A nanobody against ferrous iron transport protein A

The starting design was a nanobody that sat against ferrous iron transport protein A from Pasteurellaceae, using both its CDR loops and its framework. Residues are numbered sequentially along each chain, without an antibody numbering scheme.

Target sequence: MQPISLLELKKGQSAVINSILHNPEFGSLDSTVTRRLRDLGFCEKTAITVIAHGFLGSPLAVRLANGAQFSLRAQEAAKIQCCRG

Starting nanobody: QVQLQESGGGLVQAGGSLRLSCAASGSIFRILITDWDRQAPGKQRELVATIRIDGRTDYADSVKGRFTISRDNAKNTVYLQMNSLKPEDTAVYYCNAPIKLSSGQVLNYWGQGTQVTVSS

Modelled complex:
């Protein structure tokens, strides 16, 4: 089964994080963004739920399995590859 | 309730400087990271600068060497010093932070934004 981007999940849908990909839009910040996502709990095999989509470049709201809630930039969400579960 | 409030925006000529502030208030256990983002009209919000709890900083390529993020823990305030401003720096600037509450829950907070306009 091929992973999909976190951005492709609709409000209320859940998935399991498969990997975090490089995003050239971040330039030299990309490795920092990847590390901070992992430090915040965005790790492989972690369940993630989309709470709400932002309007016109607004952040995506998500919840991790441990209850933590985050507002992710579209460019951050694009890095997160998920398997639908 | 936790609030983040930006201030310090305004109109400045190209080559000028501004210092933005992001003051955090409310029942905060720990601020994990504080970021400055910006959003120009019709564009997506972009990460500009970040400061971690241990004080390490990083910047977007477009602002390296011109912008400096710093923190005053006594005031629960994070600053963005913007030097050598260019018209392309014109945007609404937002601070945001994932914050750990006493409940153990982590929630992400955003400020309302402050306008920066750089004239040529």
């Amino acid at each position: 089964m091929q992973p999909i981007s976190l951005l492709e999940l609709k409000k209320g849908q859940s998935a399991v994080i498969n990997s975090i990909l490089h995003n050239p839009e971040f330039g030299s910040l990309d490795s920092t963004v990847t590390r901070r996502l992992r430090d915040l709990g965005f790790c492989e095999k972690t369940a993630i739920t989309v709470i709400a989509h932002g309007f016109l470049g607004s952040p995506l709201a998500v919840r991790l399995a441990n209850g933590a809630q985050f507002s992710l930039r579209a460019q951050e969400a694009a890095k997160i590859q998920c398997c639908r579960g | 309730q936790v609030q983040l409030q930006e201030s310090g925006g305004g109109l400045v000529q190209a080559g000028g400087s501004l210092r933005l502030s992001c003051a955090a208030s409310g029942s905060i256990f720990r601020i994990l990271i504080t970021d400055w983002d910006r959003q120009a009209p019709g564009k997506q919000r972009e990460l500009v600068a970040t400061i971690r709890i241990d004080g390490r900083t990083d910047y977007a390529d477009s602002v390296k060497g011109r912008f400096t993020i710093s923190r005053d823990n006594a005031k629960n305030t994070v600053y963005l010093q913007m030097n050598s401003l260019k018209p392309e720096d014109t945007a609404v600037y937002y601070c945001n932070a994932p914050i750990k509450l006493s409940s153990g829950q982590v929630l992400n907070y955003w400020g309302q934004g402050t306008q920066v306009t750089v004239s040529s």

The structures were computed, as were the binding outcomes judged from their interfaces, and nothing was measured.

Binder Asp35 in CDR1 formed salt bridges with target Arg36 and Arg73, and framework Asp37 also paired with Arg73. Binder Leu47 lay against target Phe26, Leu29 and Arg73, while binder Asp58 and Asp61 hydrogen-bonded to target Thr32 and Ser28, respectively. CDR3 covered target Leu40 and ran along the strand bearing Gln69, Phe70 and Ser71. Each mutant was built on and compared with the current lead, initially this design.

Asp35Pro was predicted to bind far worse. The aspartate's salt bridges to target Arg36 and Arg73 were impossible for proline, and the mutant could not be placed reliably on the target. Lost charge pairing was a likely cause, although proline could also have distorted the backbone.

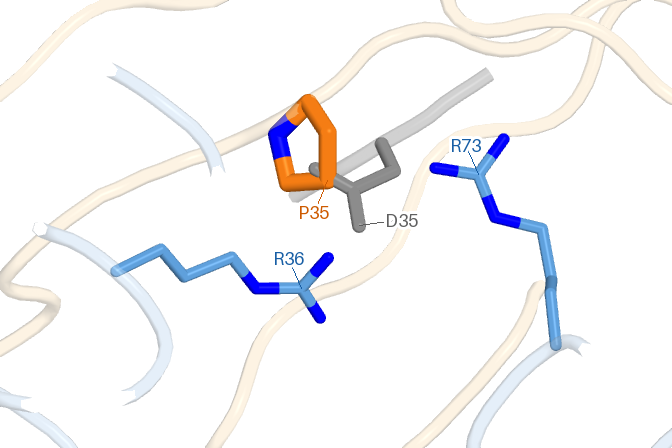
Asp35Pro beside target Arg36 and Arg73, with the old side chain in gray, the new one in orange and target residues in blue. These views use one predicted model apiece and draw its polar contacts as dashes; the text follows the consensus of the predictions, so the two can differ.

Ile33Met left the modelled interaction essentially unchanged. Both side chains at this CDR1 position rested against target Arg36 and Leu40, suggesting that a branched or a flexible nonpolar residue could serve. The current lead kept isoleucine.

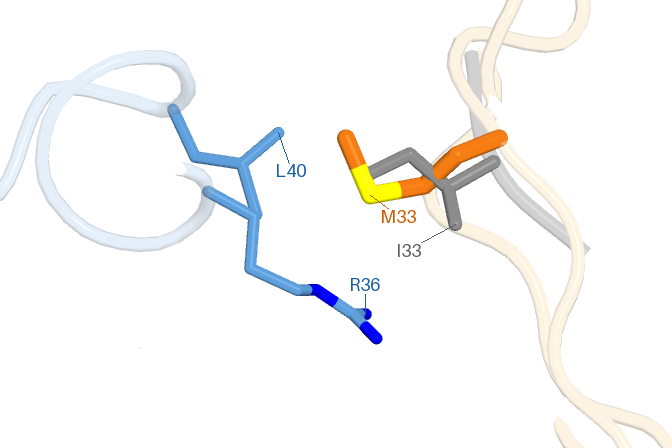
Ile33Met with target Arg36 and Leu40.

Pro98Ile, in CDR3, was predicted to bind better and became the current lead. Isoleucine touched target Leu40 and Phe70, as proline had, while binder Thr50 gained a hydrogen bond to target Arg36 and binder Arg52 a salt bridge to target Asp39. Isoleucine may have fitted the nonpolar patch better, or removing the proline ring may have let the binder settle differently.

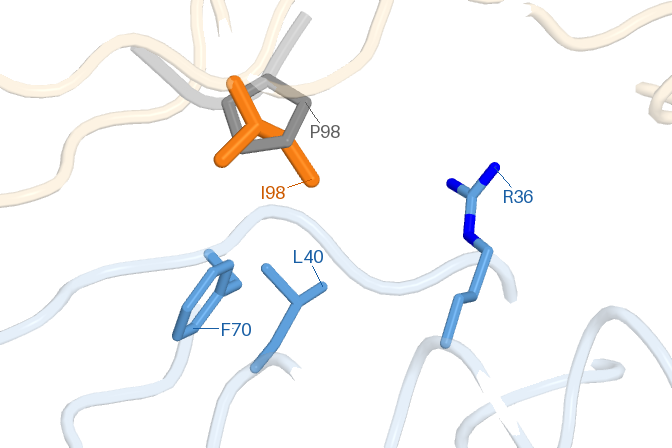
Pro98Ile with target Arg36, Leu40 and Phe70.

Arg30Ser/Val106Lys was favored by the calculation, and both mutations were carried forward. Position 30 in CDR1 had no consistent target contact before or after. In CDR3, Lys106 stayed against target Phe70 but lacked valine's backbone hydrogen bond to Gln69. Binder Asp37 gained packing against target Arg73, whereas the Arg52 salt bridge and the contacts of binder Ile98 with target Phe70 and binder Leu107 with target Gln69 disappeared. These shifts did not explain the gain, and neither mutation could be credited alone.

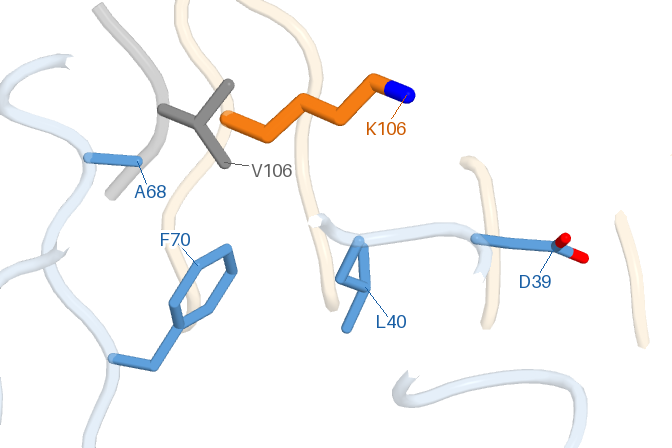
Val106Lys with target Asp39, Leu40, Ala68 and Phe70.

With Ile98Phe, predicted binding stayed about level. The ring reached target Phe70 as well as Leu40, where isoleucine now touched only Leu40. The site apparently had room for an aromatic residue without rewarding it, and Ile98 stayed.

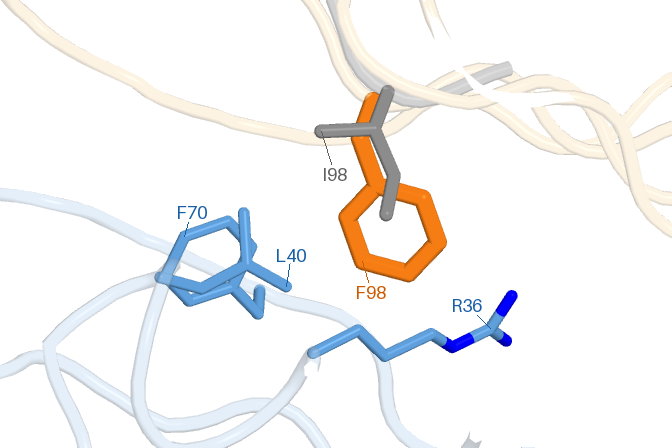
Ile98Phe with target Arg36, Leu40 and Phe70.

Ile98Arg was predicted to destabilize the complex severely. Arginine kept the contact with target Leu40, reached Phe70, hydrogen-bonded to the Ser71 backbone and formed a salt bridge with Glu76, and some contacts elsewhere returned. However, it also brought positive charge close to target Arg36 and Arg73. Repulsion, and the cost of burying a charge where nonpolar residues had been accepted, probably outweighed the additions.

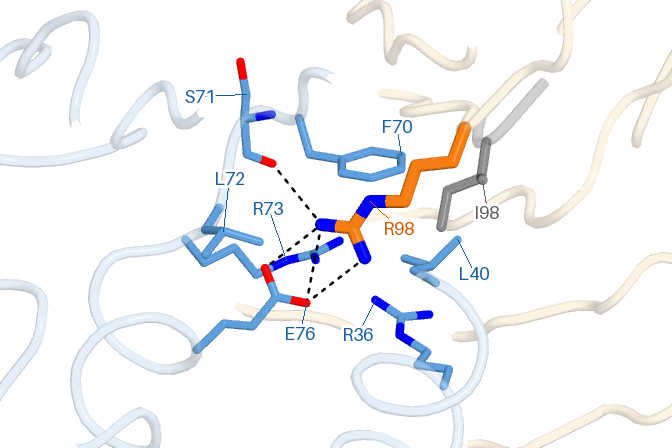
Ile98Arg with target Arg36, Leu40, Phe70, Ser71, Leu72, Arg73 and Glu76.

The modelled interaction got much weaker with Asn108Trp. This CDR3 asparagine had lain against target Phe70 and Ser71 and hydrogen-bonded to the Ser71 backbone. The mutant adopted a different pose, with tryptophan against target Arg36, Leu37, Leu40, Leu72 and Glu76 and a backbone hydrogen bond to Arg73. The indole was probably too bulky for the original arrangement along the strand.

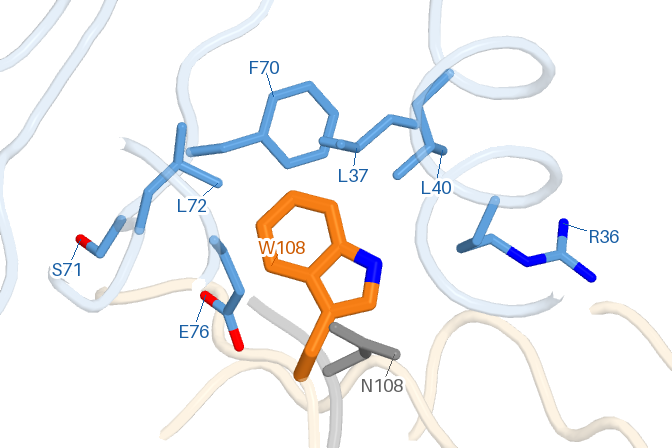
Asn108Trp, with the old binder laid onto the new pose, among target Arg36, Leu37, Leu40, Phe70, Ser71, Leu72 and Glu76.

Asn96Phe, at the base of CDR3, was predicted to bind worse. Asparagine had only grazed target Arg73, and phenylalanine made similarly faint contact with Arg36, Ser71 and Arg73. Binder Asp37 lost its packing against Arg73, so the ring may have disturbed the charged cluster while offering little in return.

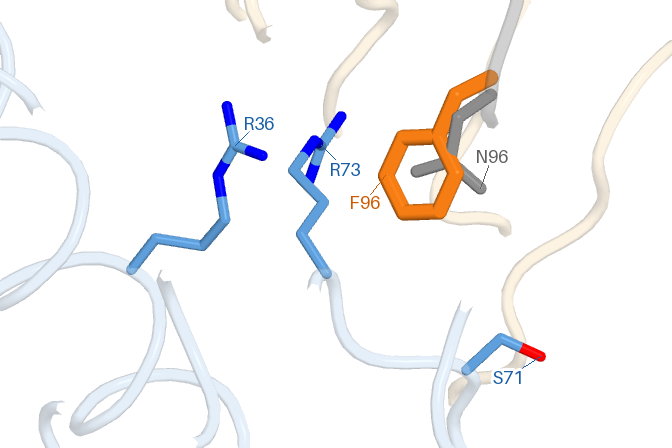
Asn96Phe with target Arg36, Ser71 and Arg73.

Tyr59Arg made no appreciable difference to the calculation and was not kept. Either side chain at this CDR2 position merely brushed target Ser28 and Leu29, consistent with a peripheral site that tolerated a change of charge.

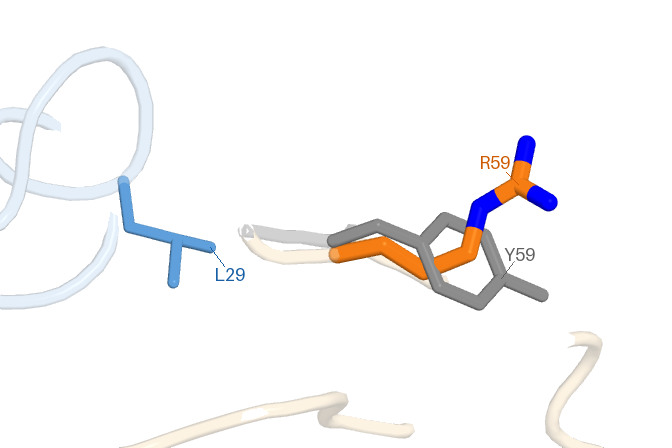
Tyr59Arg with target Leu29.

The calculation disfavored Arg52Val. This CDR2 arginine had sat near the like charge of target Arg35, and valine made no lasting target contact. Binder Ile33 and Ile98 gained contact with target Leu40 and Phe70, respectively, while binder Trp110 lost contact with target Arg73. Removing an apparent repulsion thus did not help. Arginine's ability to reach target Asp39, seen in some other models, may have mattered, but the contacts left the cause unclear.

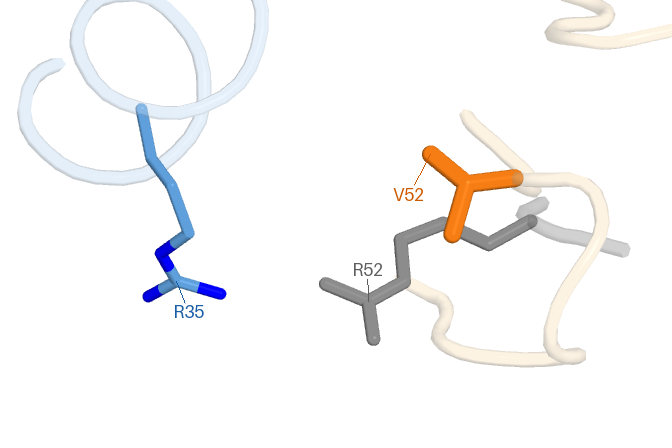
Arg52Val with target Arg35.

Asp35Trp was predicted to bind far worse. The salt bridges to target Arg36 and Arg73 were gone, and no dependable binding arrangement emerged. Since proline and tryptophan differ so much in shape, their shared result pointed to the missing carboxylate, though each could also have fitted poorly.

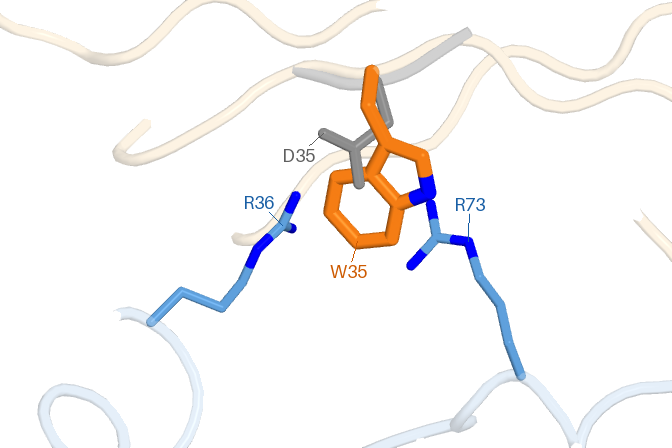
Asp35Trp, laid onto the earlier design's pose, with target Arg36 and Arg73.

For Asn96Tyr, the modelled interaction got weaker. Like phenylalanine, tyrosine only skimmed target Arg36, Ser71 and Arg73, and binder Asp37 again lost its packing against Arg73. Binder Lys106 also lost contact with target Phe70. The hydroxyl brought no rescue, suggesting that aromatic bulk was the problem.

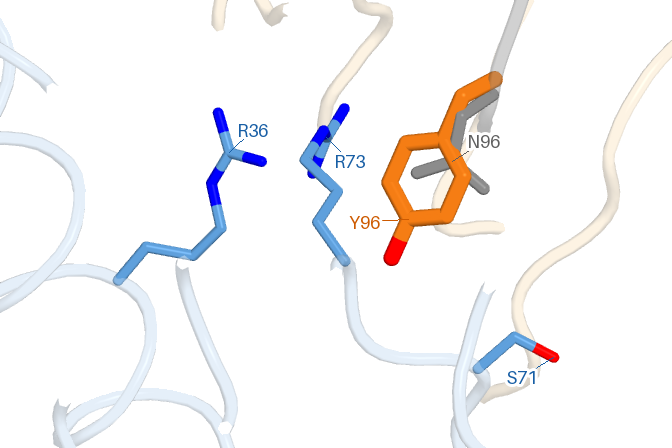
Asn96Tyr with target Arg36, Ser71 and Arg73.

Leu107Ser, in CDR3, was predicted to stabilize the complex and became the current lead. Leucine had made only glancing contact with target Gln69 and Phe70, whereas serine hydrogen-bonded to the Gln69 backbone. Binder Gln39 and Gln105 gained contact with target Gly57 and Ala68, respectively, although binder Lys106 moved off target Phe70. A small polar residue seemed to suit the strand's exposed backbone better than an underused hydrophobic one.

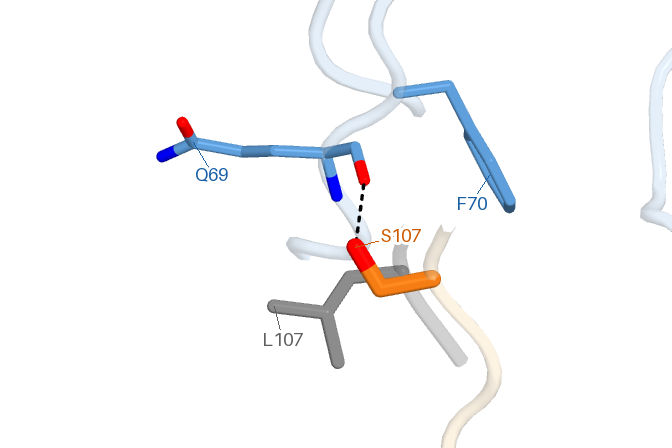
Leu107Ser with target Gln69 and Phe70.

Asp58Tyr/Asn108Asp was disfavored by the calculation. In CDR2, Tyr58 leaned on target Thr32 but lacked aspartate's hydrogen bond to it and its contact with Leu29. Asp108 retained asparagine's contacts with target Phe70 and Ser71. Binder Gln44 gained a hydrogen bond to target Gln75, but binder Ser107 and Trp110 lost theirs to the target strand's backbone, and binder Gln39 left target Gly57. Either mutation could have been responsible.

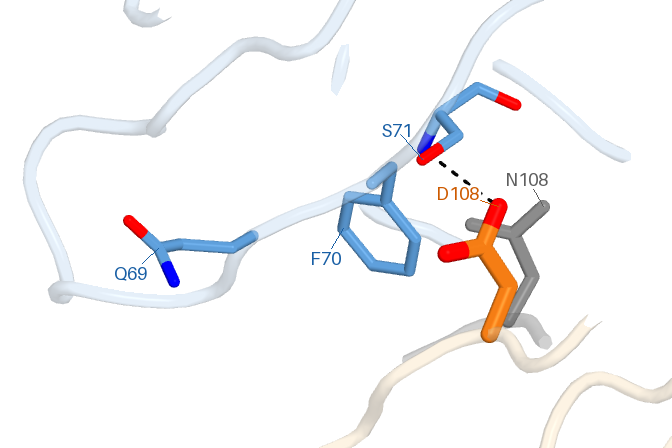
Asn108Asp with target Gln69, Phe70 and Ser71.

Ile53Asp was predicted to bind about as well as the current lead and was not adopted. Neither residue at this CDR2 position engaged the target consistently, so the added negative charge presumably lay too far from the target's arginines to help.

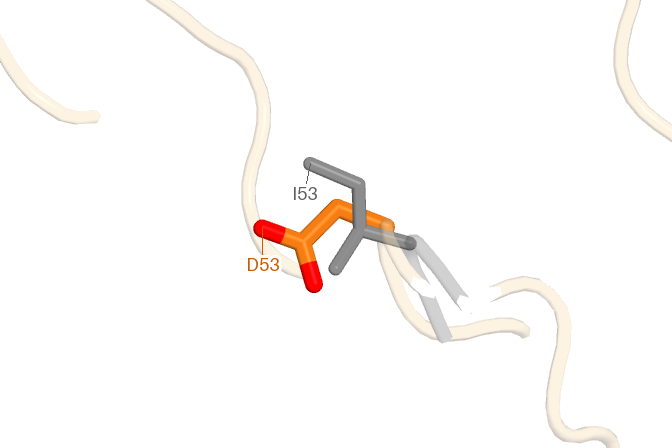
Ile53Asp, with no target residue close enough to be drawn.

Arg52Gly/Ser107Gly made the modelled interaction much weaker. Neither glycine held a target contact, so Arg52's proximity to target Arg35 and Ser107's hydrogen bond to the target Gln69 backbone both vanished. Binder Gln39, Arg45 and Gln105 lost contact with target Gly57, Pro59 and Ala68, respectively, despite packing gains at binder Asp58 and Ile98. The result fitted the earlier findings at both positions, and glycine may have loosened the loops, but the effects could not be separated.

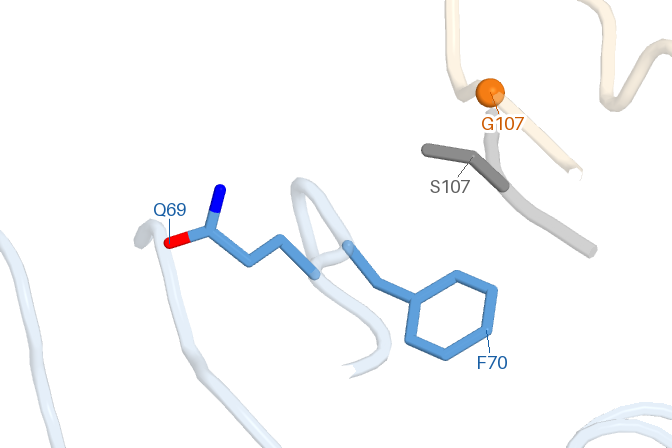
Ser107Gly with target Gln69 and Phe70.

The best design overall carried Arg30Ser/Pro98Ile/Val106Lys/Leu107Ser. It was predicted to bind far better than the starting nanobody, with a confidently modelled interface.

Final nanobody: QVQLQESGGGLVQAGGSLRLSCAASGSIFSILITDWDRQAPGKQRELVATIRIDGRTDYADSVKGRFTISRDNAKNTVYLQMNSLKPEDTAVYYCNAIIKLSSGQKSNYWGQGTQVTVSS

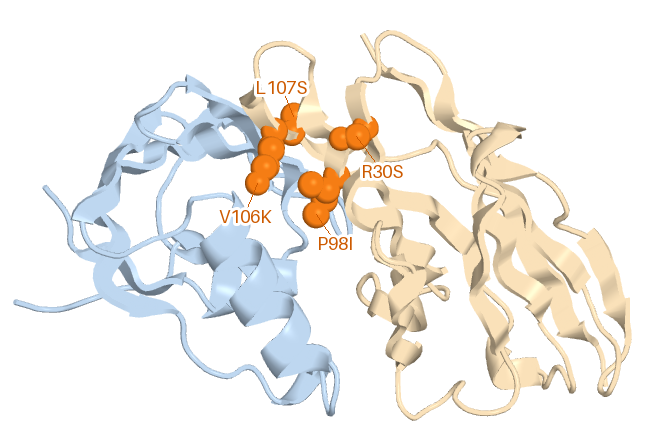
The final complex, with the target in pale blue, the binder in pale orange and side chains differing from the start as orange spheres.

Taken together, the predictions favored a binder that met target Arg36 and Arg73 with acidic side chains, with Asp35 the best-supported anchor and Asp37 beside it. Over target Leu40 they favored nonpolar residues, isoleucine or phenylalanine at binder position 98 and isoleucine or methionine at 33. Along the target strand from Gln69 to Ser71, they favored compact polar residues able to bond to the backbone, as Ser107 and Asn108 did. Binder Leu47, Asp58, Asp61 and Trp110 also carried contacts throughout the change from starting to final design, but none was tested alone, while positions 53 and 59 tolerated the charges tried. The calculations argued against replacing Asp35, trimming Arg52, placing positive charge at 98, or putting aromatic bulk at 96 or 108, and additional contacts did not by themselves signal stronger predicted binding.